The target is a plasmid stabilization protein from Polaribacter.

Target sequence: MIIKWTDLAYDSFEDEIDFIINKWNKKEALKFSVLVQGFLILLEENPYLGKMSSYKGFRQFVLSTQTKIWYKIDEKMEIIYISFFWNNKKHPTNLIKYLK

Starting binder sequence: MTLRERLARAFSALGEPFLPRDAPPERLRRAGLRVIEAFSRKQGKSPEERRAMARQFSELVERQPYFAFLYLGIIVYPAEPQ

The predicted pose of the binder on its target:
């Protein structure tokens, strides 16, 4: 399948990178970037790696102790839409906004 | 300040025009190598470290340009306080 990113996915990923740099350092942010790159390669081969969530169509995968990646599969178009990255230190009401 | 805004400031400081995350890979490579050279020297990286950074960046440009853009954004982030 082909992977596409929403605007929210780009923004939330870049926010997560900034968070990691500020909490730890640039080296940890580079590691996280590599980790995401590796996950996306696996996801292209196995779109169902993430668990089905209680929110219609959304799947989630634990990337780290702090971060989950949320995505949807468009089976007709054979597209995986990366929807957003979620940091578990954020308020849960913001997660619901992302899920609409 | 966002990663994108920080990177735009770094490009401006080097006399490079704004470069969005979806910039053509050729343009990203040329401007990005200048950023890497300038910032790695400023950060006291050895010649060997600077070459490794340039290689890593160039590989990303070829395979995953968005992650090459991110690499630059991380590199230009201010150094941590001593």
């Amino acid at each position: 399948m082909i992977i596409k990113w929403t605007d929210l996915a780009y923004d939330s990923f870049e926010d997560e990178i900034d968070f990691i740099i500020n909490k730890w350092n640039k080296k940890e942010a580079l590691k996280f970037s590599v980790l995401v790159q590796g996950f996306l390669i696996l996801l292209e081969e196995n779109p169902y790696l993430g668990k089905m969530s209680s929110y219609k169509g959304f799947r989630q995968f634990v990337l780290s102790t702090q971060t989950k990646i949320w995505y949807k599969i468009d089976e007709k178009m054979e597209i995986i839409y990366i929807s957003f990255f979620w940091n578990n230190k954020k308020h849960p009401t913001n997660l619901i906004k992302y899920l609409k | 300040m966002t990663l994108r805004e920080r990177l735009a400031r770094a490009f401006s400081a080097l006399g490079e025009p704004f470069l969005p995350r979806d910039a053509p890979p050729e343009r990203l490579r040329r401007a990005g190598l200048r950023v890497i050279e300038a910032f790695s020297r400023k950060q006291g990286k050895s010649p060997e470290e600077r070459r490794a950074m340039a290689r890593q960046f160039s590989e990303l440009v070829e395979r995953q340009p968005y992650f090459a853009f991110l690499y630059l954004g991380i590199i230009v982030y201010p150094a941590e306080p001593q």

All structures and outcomes here come from a predictive model rather than from measurement, and real binding may differ.

## Mutant 1: positions 66 and 69

The starting design is the first baseline, and its mutations here are Tyr66 to Phe and Phe69 to Met. Tyr66 lies against target Trp5, Tyr10 and Phe13 and hydrogen-bonds to Glu14, which Phe69 only grazes. Computed binding goes down, so the baseline stays. Phe66 keeps the aromatic contacts but has no hydroxyl for Glu14, Met69 makes no lasting contact, and binder Arg21 loses its salt bridge to target Asp7. The lost polar bonds may explain the drop, though either mutation could be responsible.

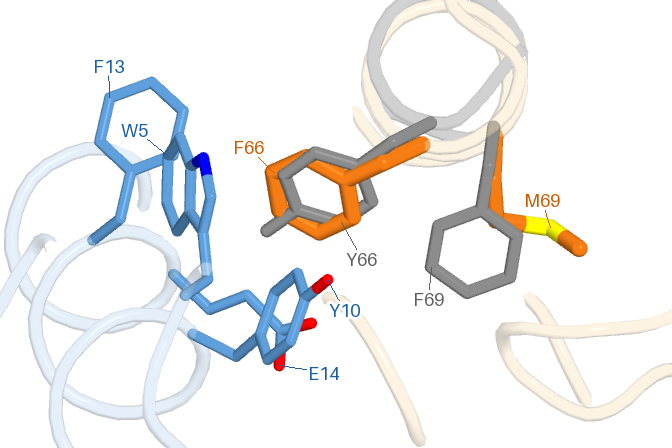
Tyr66 to Phe and Phe69 to Met near target Trp5, Tyr10, Phe13 and Glu14, with old side chains gray, new ones orange and target residues blue. Only one of the repeated predictions is pictured each time, with dashes for its possible hydrogen bonds; the discussion ignores those that don't recur across predictions.

## Mutant 2: positions 67 and 69

This mutant combines Phe67 to Tyr with Phe69 to Pro. Phe67, in the binder's fourth helix, nestles among target Trp5, Phe13, Val36, Gln37 and Leu40, while Phe69 skims Glu14. The calculation strongly disfavors the pair and yields no reliable complex. A hydroxyl may be unwelcome in this largely nonpolar pocket, and proline may disrupt the helix.

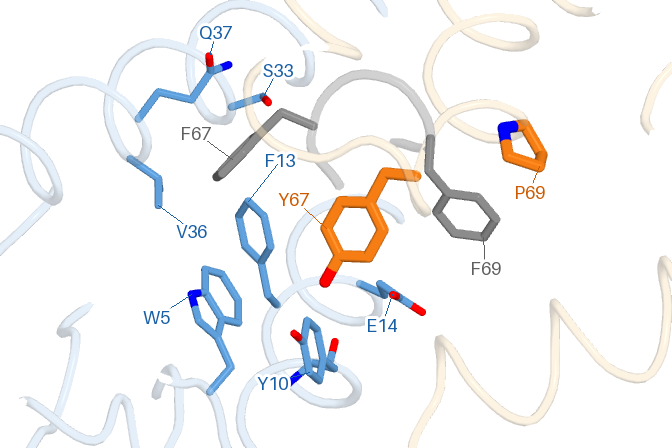
Phe67 to Tyr and Phe69 to Pro on the baseline pose, near target Trp5, Phe13 and Val36.

## Mutant 3: position 78

The mutation is Pro78 to Val, late in the fourth helix, where proline just brushes target Lys26. Predicted affinity is lower. Val78 meets Lys26 and Leu30 and forms a backbone hydrogen bond to Lys26, but the binder shifts. Its Tyr66 loses target Phe13 and Glu14, and its Tyr71 loses Leu30. These losses seem to outweigh the gains in this setting.

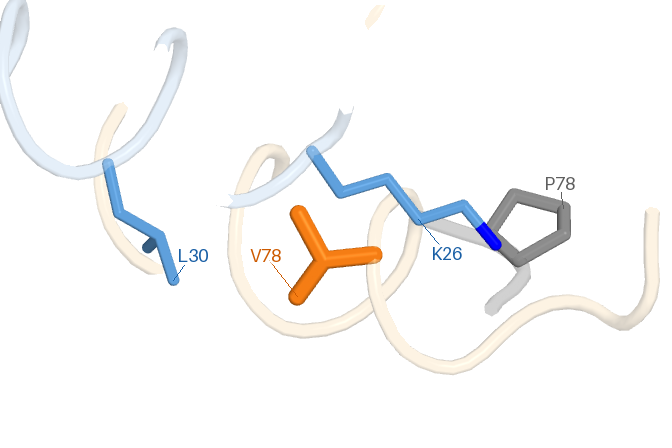
Pro78 to Val in the mutant's pose, with target Lys26 and Leu30.

## Mutant 4: positions 67 and 74

Phe67 to Tyr is now paired with Ile74 to Ala. Phe67 occupies the pocket by target Trp5 and Phe13, and Ile74 spans target Ile17, Ile21, Lys26, Ala29 and Leu30. By the model, the mutant is far less likely to bind. Its placement is uncertain, perhaps because one nonpolar patch receives a hydroxyl while another loses much of its cover.

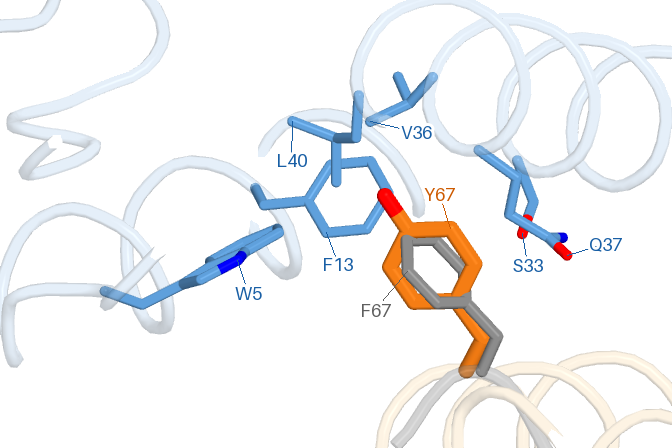
Phe67 to Tyr on the baseline pose, among target Trp5, Phe13, Val36 and Leu40.

## Mutant 5: positions 67 and 77

Here Phe67 to Tyr, in the same pocket, accompanies Tyr77 to Arg. Tyr77 rests against target Asp18, Ile21 and Lys26, hydrogen-bonds to Asn22 and has a backbone hydrogen bond to Lys26. The predicted effect is strongly negative, with no dependable arrangement of the chains. Tyr67 is a recurring suspect but has never appeared alone, and arginine may also be a poor substitute for the ring at 77.

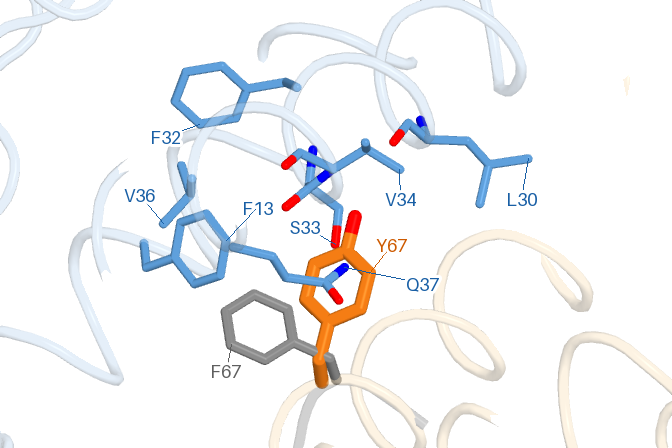
Phe67 to Tyr on the baseline pose, near target Phe13, Ser33, Val36 and Gln37.

## Mutant 6: position 3

Leu3 to Lys changes a residue in the binder's first helix that touches target Ile17. Computed binding falls sharply, and the model cannot settle on a complex. Although target Glu14 and Asp18 are nearby, a positive charge apparently cannot replace leucine's hydrophobic contact.

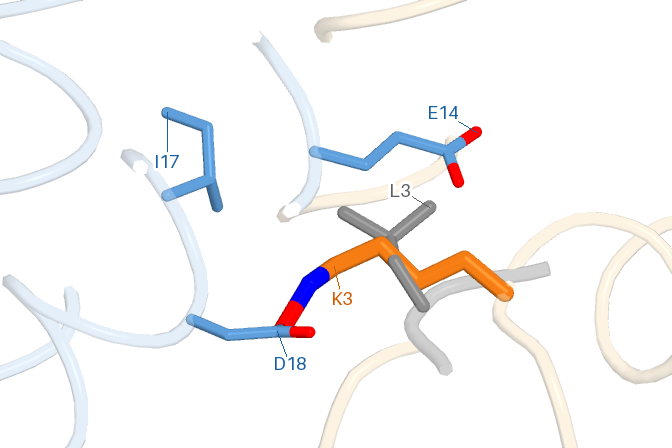
Leu3 to Lys beside target Glu14, Ile17 and Asp18.

## Mutant 7: positions 74 and 77

The mutations are Ile74 to Val and Tyr77 to Leu. Ile74 covers the target surface from Ile17 to Leu30, and Tyr77 engages Asp18, Ile21, Asn22 and Lys26. Predicted affinity is much lower. Val74 reaches only target Lys26 and Leu30, and Leu77 retains just the backbone hydrogen bond to Lys26. Both remain hydrophobic, but together they leave Ile21 uncovered and Asn22 unpartnered, which suggests that reach and shape matter here.

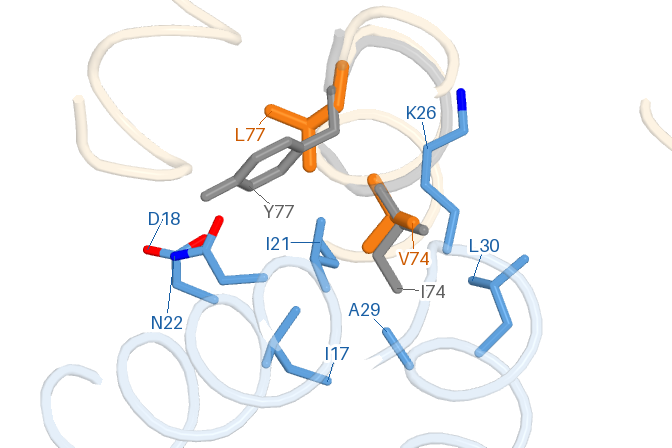
Ile74 to Val and Tyr77 to Leu near target Ile17, Ile21, Asn22, Lys26 and Leu30.

## Mutant 8: position 67

Phe67 to Leu is made alone, at the ring surrounded by target Trp5, Phe13, Val36, Gln37 and Leu40. It is heavily disfavored by the calculation, which finds no trustworthy binding mode. Leucine is nonpolar but smaller and not flat. Together with the tyrosine mutants, this suggests a pocket closely matched to a plain phenyl ring.

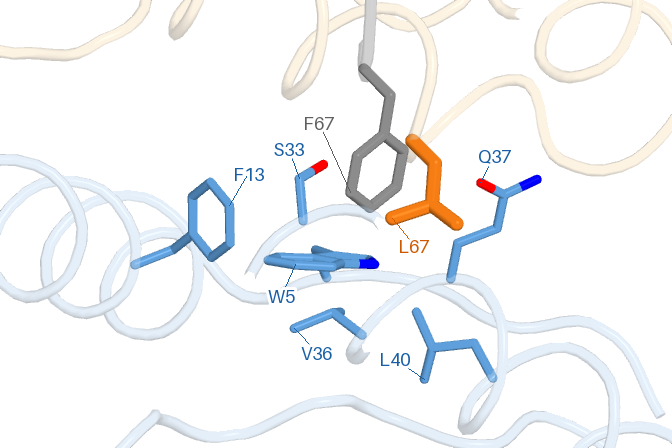
Phe67 to Leu among target Trp5, Phe13, Val36, Gln37 and Leu40.

## Mutant 9: positions 74 and 79

Ile74 to Arg comes with Ala79 to Val. Ile74 lies on the patch that includes target Ile17, Ile21 and Leu30, whereas Ala79 scarcely meets Lys26. The model rates binding as much less likely and gives no credible complex. A charge on this hydrophobic patch, near target Lys26 and Lys27, is a plausible cause, though Val79 may contribute.

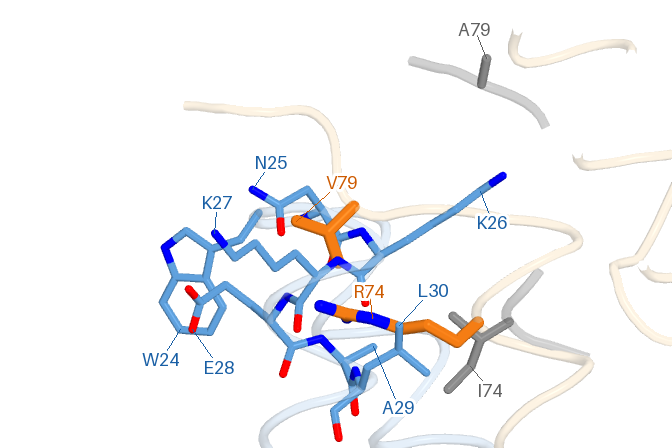
Ile74 to Arg and Ala79 to Val on the baseline pose, near target Lys26, Lys27 and Leu30.

## Mutant 10: position 70

Leu70 to Glu alters a fourth-helix residue that leans on target Phe13. Computed binding drops steeply, leaving the binder's position unresolved. A carboxylate is probably costly to bury against an aromatic ring, and nearby target Glu14 may repel it.

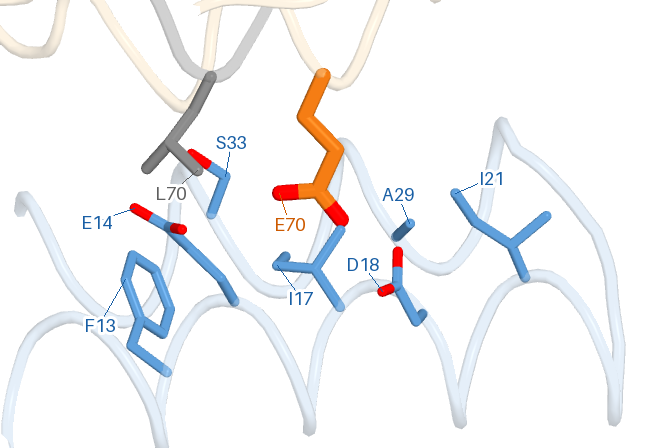
Leu70 to Glu on the baseline pose, near target Phe13, Glu14 and Ile17.

## Mutant 11: position 66

The mutation Tyr66 to Trp replaces the ring that contacts target Trp5, Tyr10 and Phe13 and hydrogen-bonds to Glu14. Its predicted effect is severely negative, and no convincing complex emerges. The bulkier indole may not fit and, like phenylalanine earlier, lacks tyrosine's hydroxyl.

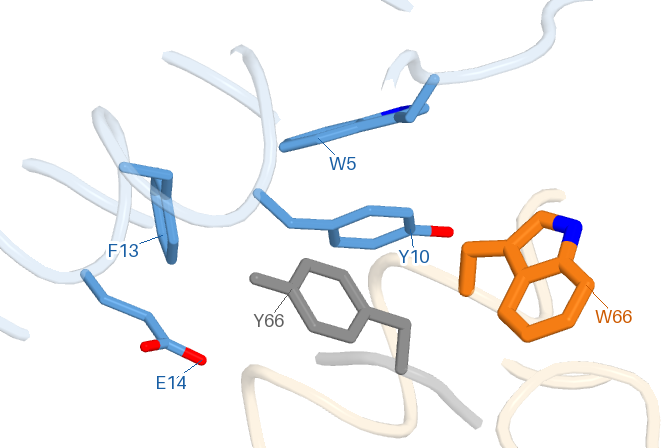
Tyr66 to Trp with target Trp5, Tyr10, Phe13 and Glu14.

## Mutant 12: positions 39 and 71

This mutant carries Phe39 to Tyr and Tyr71 to Gln. Phe39, in the second helix, has no persistent contact with the target, and Tyr71 touches target Leu30. The pair is favored by the calculation, and the mutant becomes the baseline. Gln71 hydrogen-bonds to target Ser33 and Gln37, binder Arg6 gains a salt bridge to target Asp18, and Tyr39 stays off the interface. An amide can both donate and accept hydrogen bonds, which plausibly suits this polar spot, but the mutations are not tested separately.

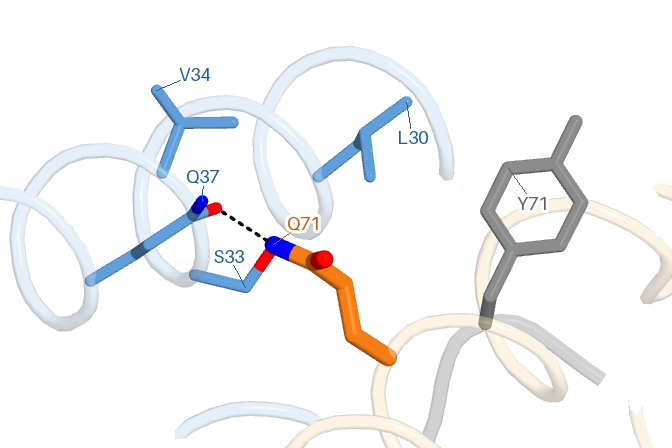
Tyr71 to Gln near target Leu30, Ser33, Val34 and Gln37.

## Mutant 13: positions 21 and 76

Arg21 to Tyr is combined with Val76 to Asp. In the new baseline, the loop residue Arg21 forms salt bridges with target Asp7, Asp11 and Glu14 and lies against Tyr10; Val76 hardly touches Lys26. Predicted affinity is far lower, and the docking is unreliable. Removing the charge that faces the acidic cluster is a likely reason, although Asp76 may share the blame.

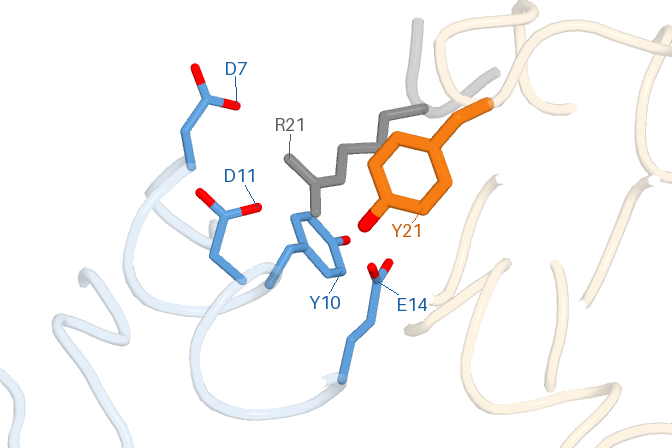
Arg21 to Tyr on the baseline pose, facing target Asp7, Tyr10, Asp11 and Glu14.

## Mutant 14: position 21

Arg21 to Ser changes only the residue that pairs with target Asp7, Asp11 and Glu14. The mutant is much less likely to bind, by the model, and has no well-defined placement. Serine is short and neutral, so the result supports a need for arginine's charge and reach.

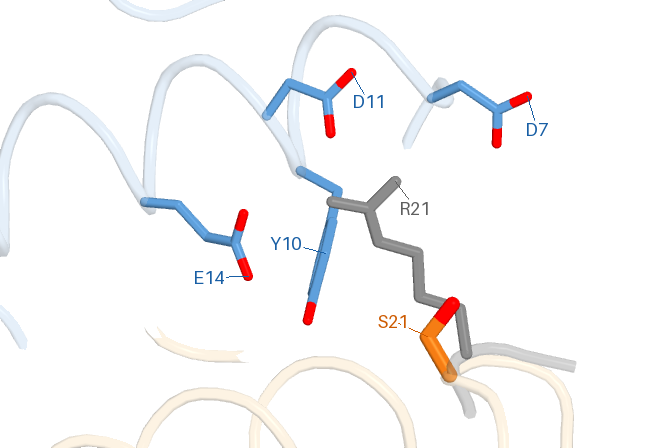
Arg21 to Ser with target Asp7, Tyr10, Asp11 and Glu14.

## Mutant 15: positions 63 and 70

The mutations are Arg63 to His and Leu70 to Lys. Arg63, in the third helix, forms a salt bridge with target Glu44, and Leu70 contacts Phe13 and Glu14. Computed binding goes down markedly, with no secure pose. Mostly neutral histidine would weaken the ion pair, and lysine would bring a charge to Phe13; either could account for the loss.

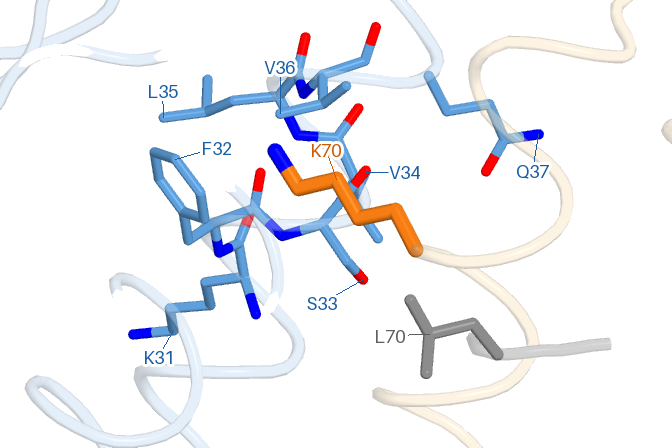
Leu70 to Lys on the baseline pose, with target residues Lys31 through Gln37.

## Mutant 16: position 71

Gln71 to Asp replaces the amide that hydrogen-bonds to target Ser33 and Gln37. The calculation strongly disfavors it and cannot place the binder with confidence. Aspartate is shorter, charged and unable to donate a side-chain hydrogen bond, so polarity alone appears insufficient.

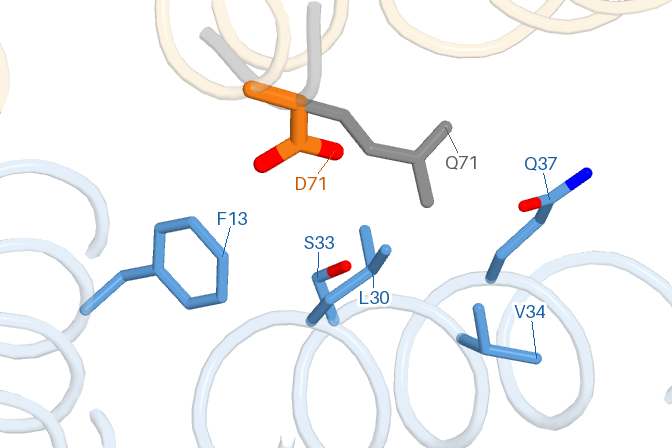
Gln71 to Asp on the baseline pose, near target Leu30, Ser33 and Gln37.

## Mutant 17: positions 70 and 79

Leu70 to Ala is paired with Ala79 to Gln. Leu70 sits against target Phe13 and Glu14, and Ala79 is at the fringe of Lys26. The predicted effect is large and negative. Ala70 still touches Phe13 but not Glu14, Gln79 meets target Asn25 and Lys26, and binder Arg6 loses its salt bridge to target Asp18. New peripheral contacts probably cannot offset thinner packing at the center, though neither mutation is isolated.

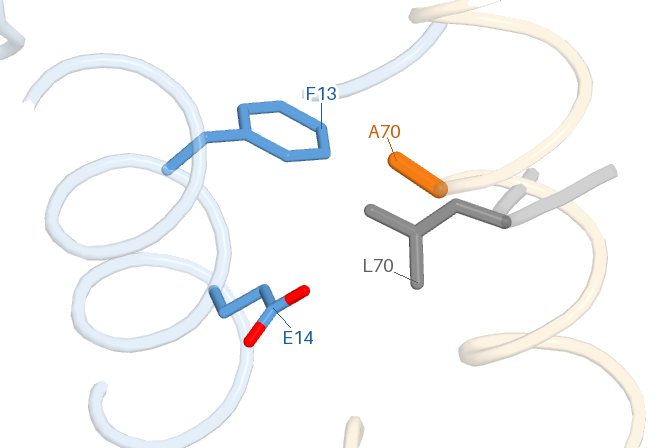
Leu70 to Ala beside target Phe13 and Glu14.

## Mutant 18: position 78

Pro78 to Val is made on the baseline containing Tyr39 and Gln71, where proline has no consistent target contact. Predicted affinity is higher, and Val78 is carried forward. It lies against target Lys26, Lys27 and Leu30, while binder Ile74 trades target Ala29 for Phe13. Valine presumably suits Leu30 and the hydrocarbon stems of the lysines. The same mutation was disfavored in mutant 3, so its value depends on the background; perhaps Gln71 helps hold the helix in place.

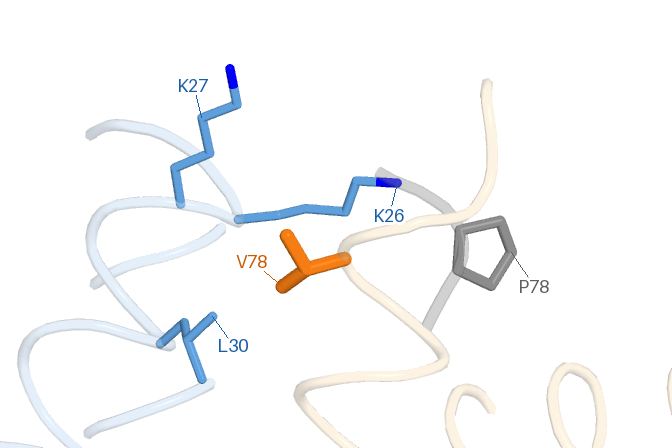
Pro78 to Val in the mutant's pose, with target Lys26, Lys27 and Leu30.

## Mutant 19: position 78

Val78 to Glu changes the side chain now resting on target Lys26, Lys27 and Leu30. Computed binding goes down substantially. Glu78 touches only Lys26 and forms no salt bridge, and the distant binder Gln64 loses contact with target Ile3 and Trp5. Despite the lysines, this spot seems to reward nonpolar packing over opposite charge.

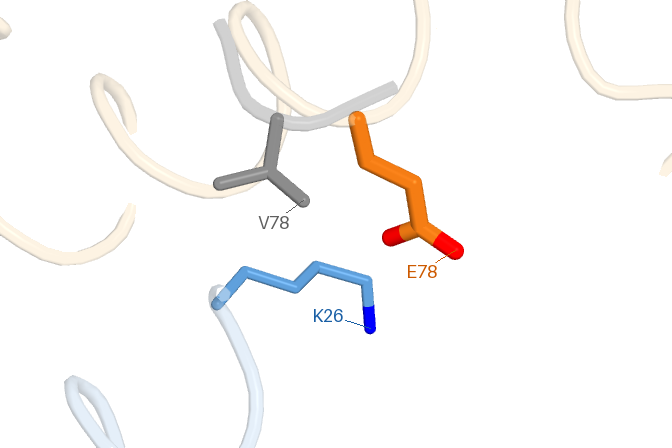
Val78 to Glu in the mutant's pose, beside target Lys26.

## The resulting design

The best design overall is mutant 18, which carries Phe39 to Tyr, Tyr71 to Gln and Pro78 to Val. Its modelled interface is confident, and it is far more likely to bind than the starting design, by the model.

Final binder sequence: MTLRERLARAFSALGEPFLPRDAPPERLRRAGLRVIEAYSRKQGKSPEERRAMARQFSELVERQPYFAFLQLGIIVYVAEPQ

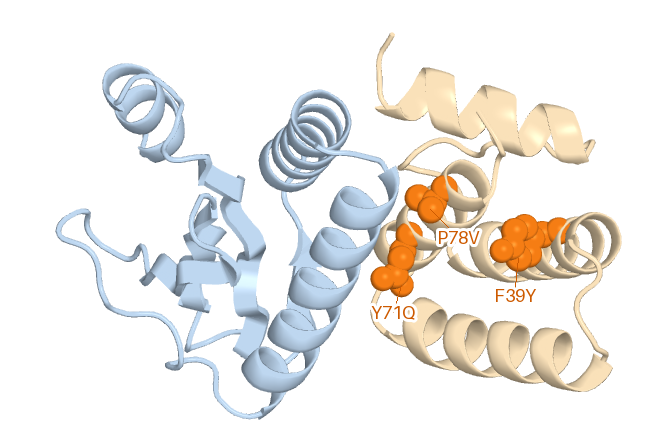
The final complex, with the target pale blue, the binder pale orange and side chains that differ from the start as orange spheres.

The predictions favor a binder whose fourth helix presents well-fitted nonpolar side chains: Phe67 in the pocket by target Trp5, Phe13, Val36 and Leu40, Leu70 on Phe13, and Ile74 across Phe13, Ile17 and Leu30. Binder Leu3 adds cover for target Ile17. Tyrosines are best retained at binder positions 66 and 77, which finally rest on target Tyr10 and Lys26, respectively. Val78 helps by target Lys26, Lys27 and Leu30, but only in the background with Tyr39 and Gln71.

Around this core, the model favors a neutral amide at binder position 71 for target Ser33 and Gln37, and Arg21 for target Asp7, Asp11 and Glu14. Binder Arg4 also serves that acidic cluster, and Arg63 pairs with target Glu44. The predictions argue against charges at binder positions 3, 70, 74 and 78, aspartate at 71, loss of Arg21, and resizing the side chains at 66, 67, 70 and 74, though the evidence at 74 and for shrinking 70 comes only from paired mutations.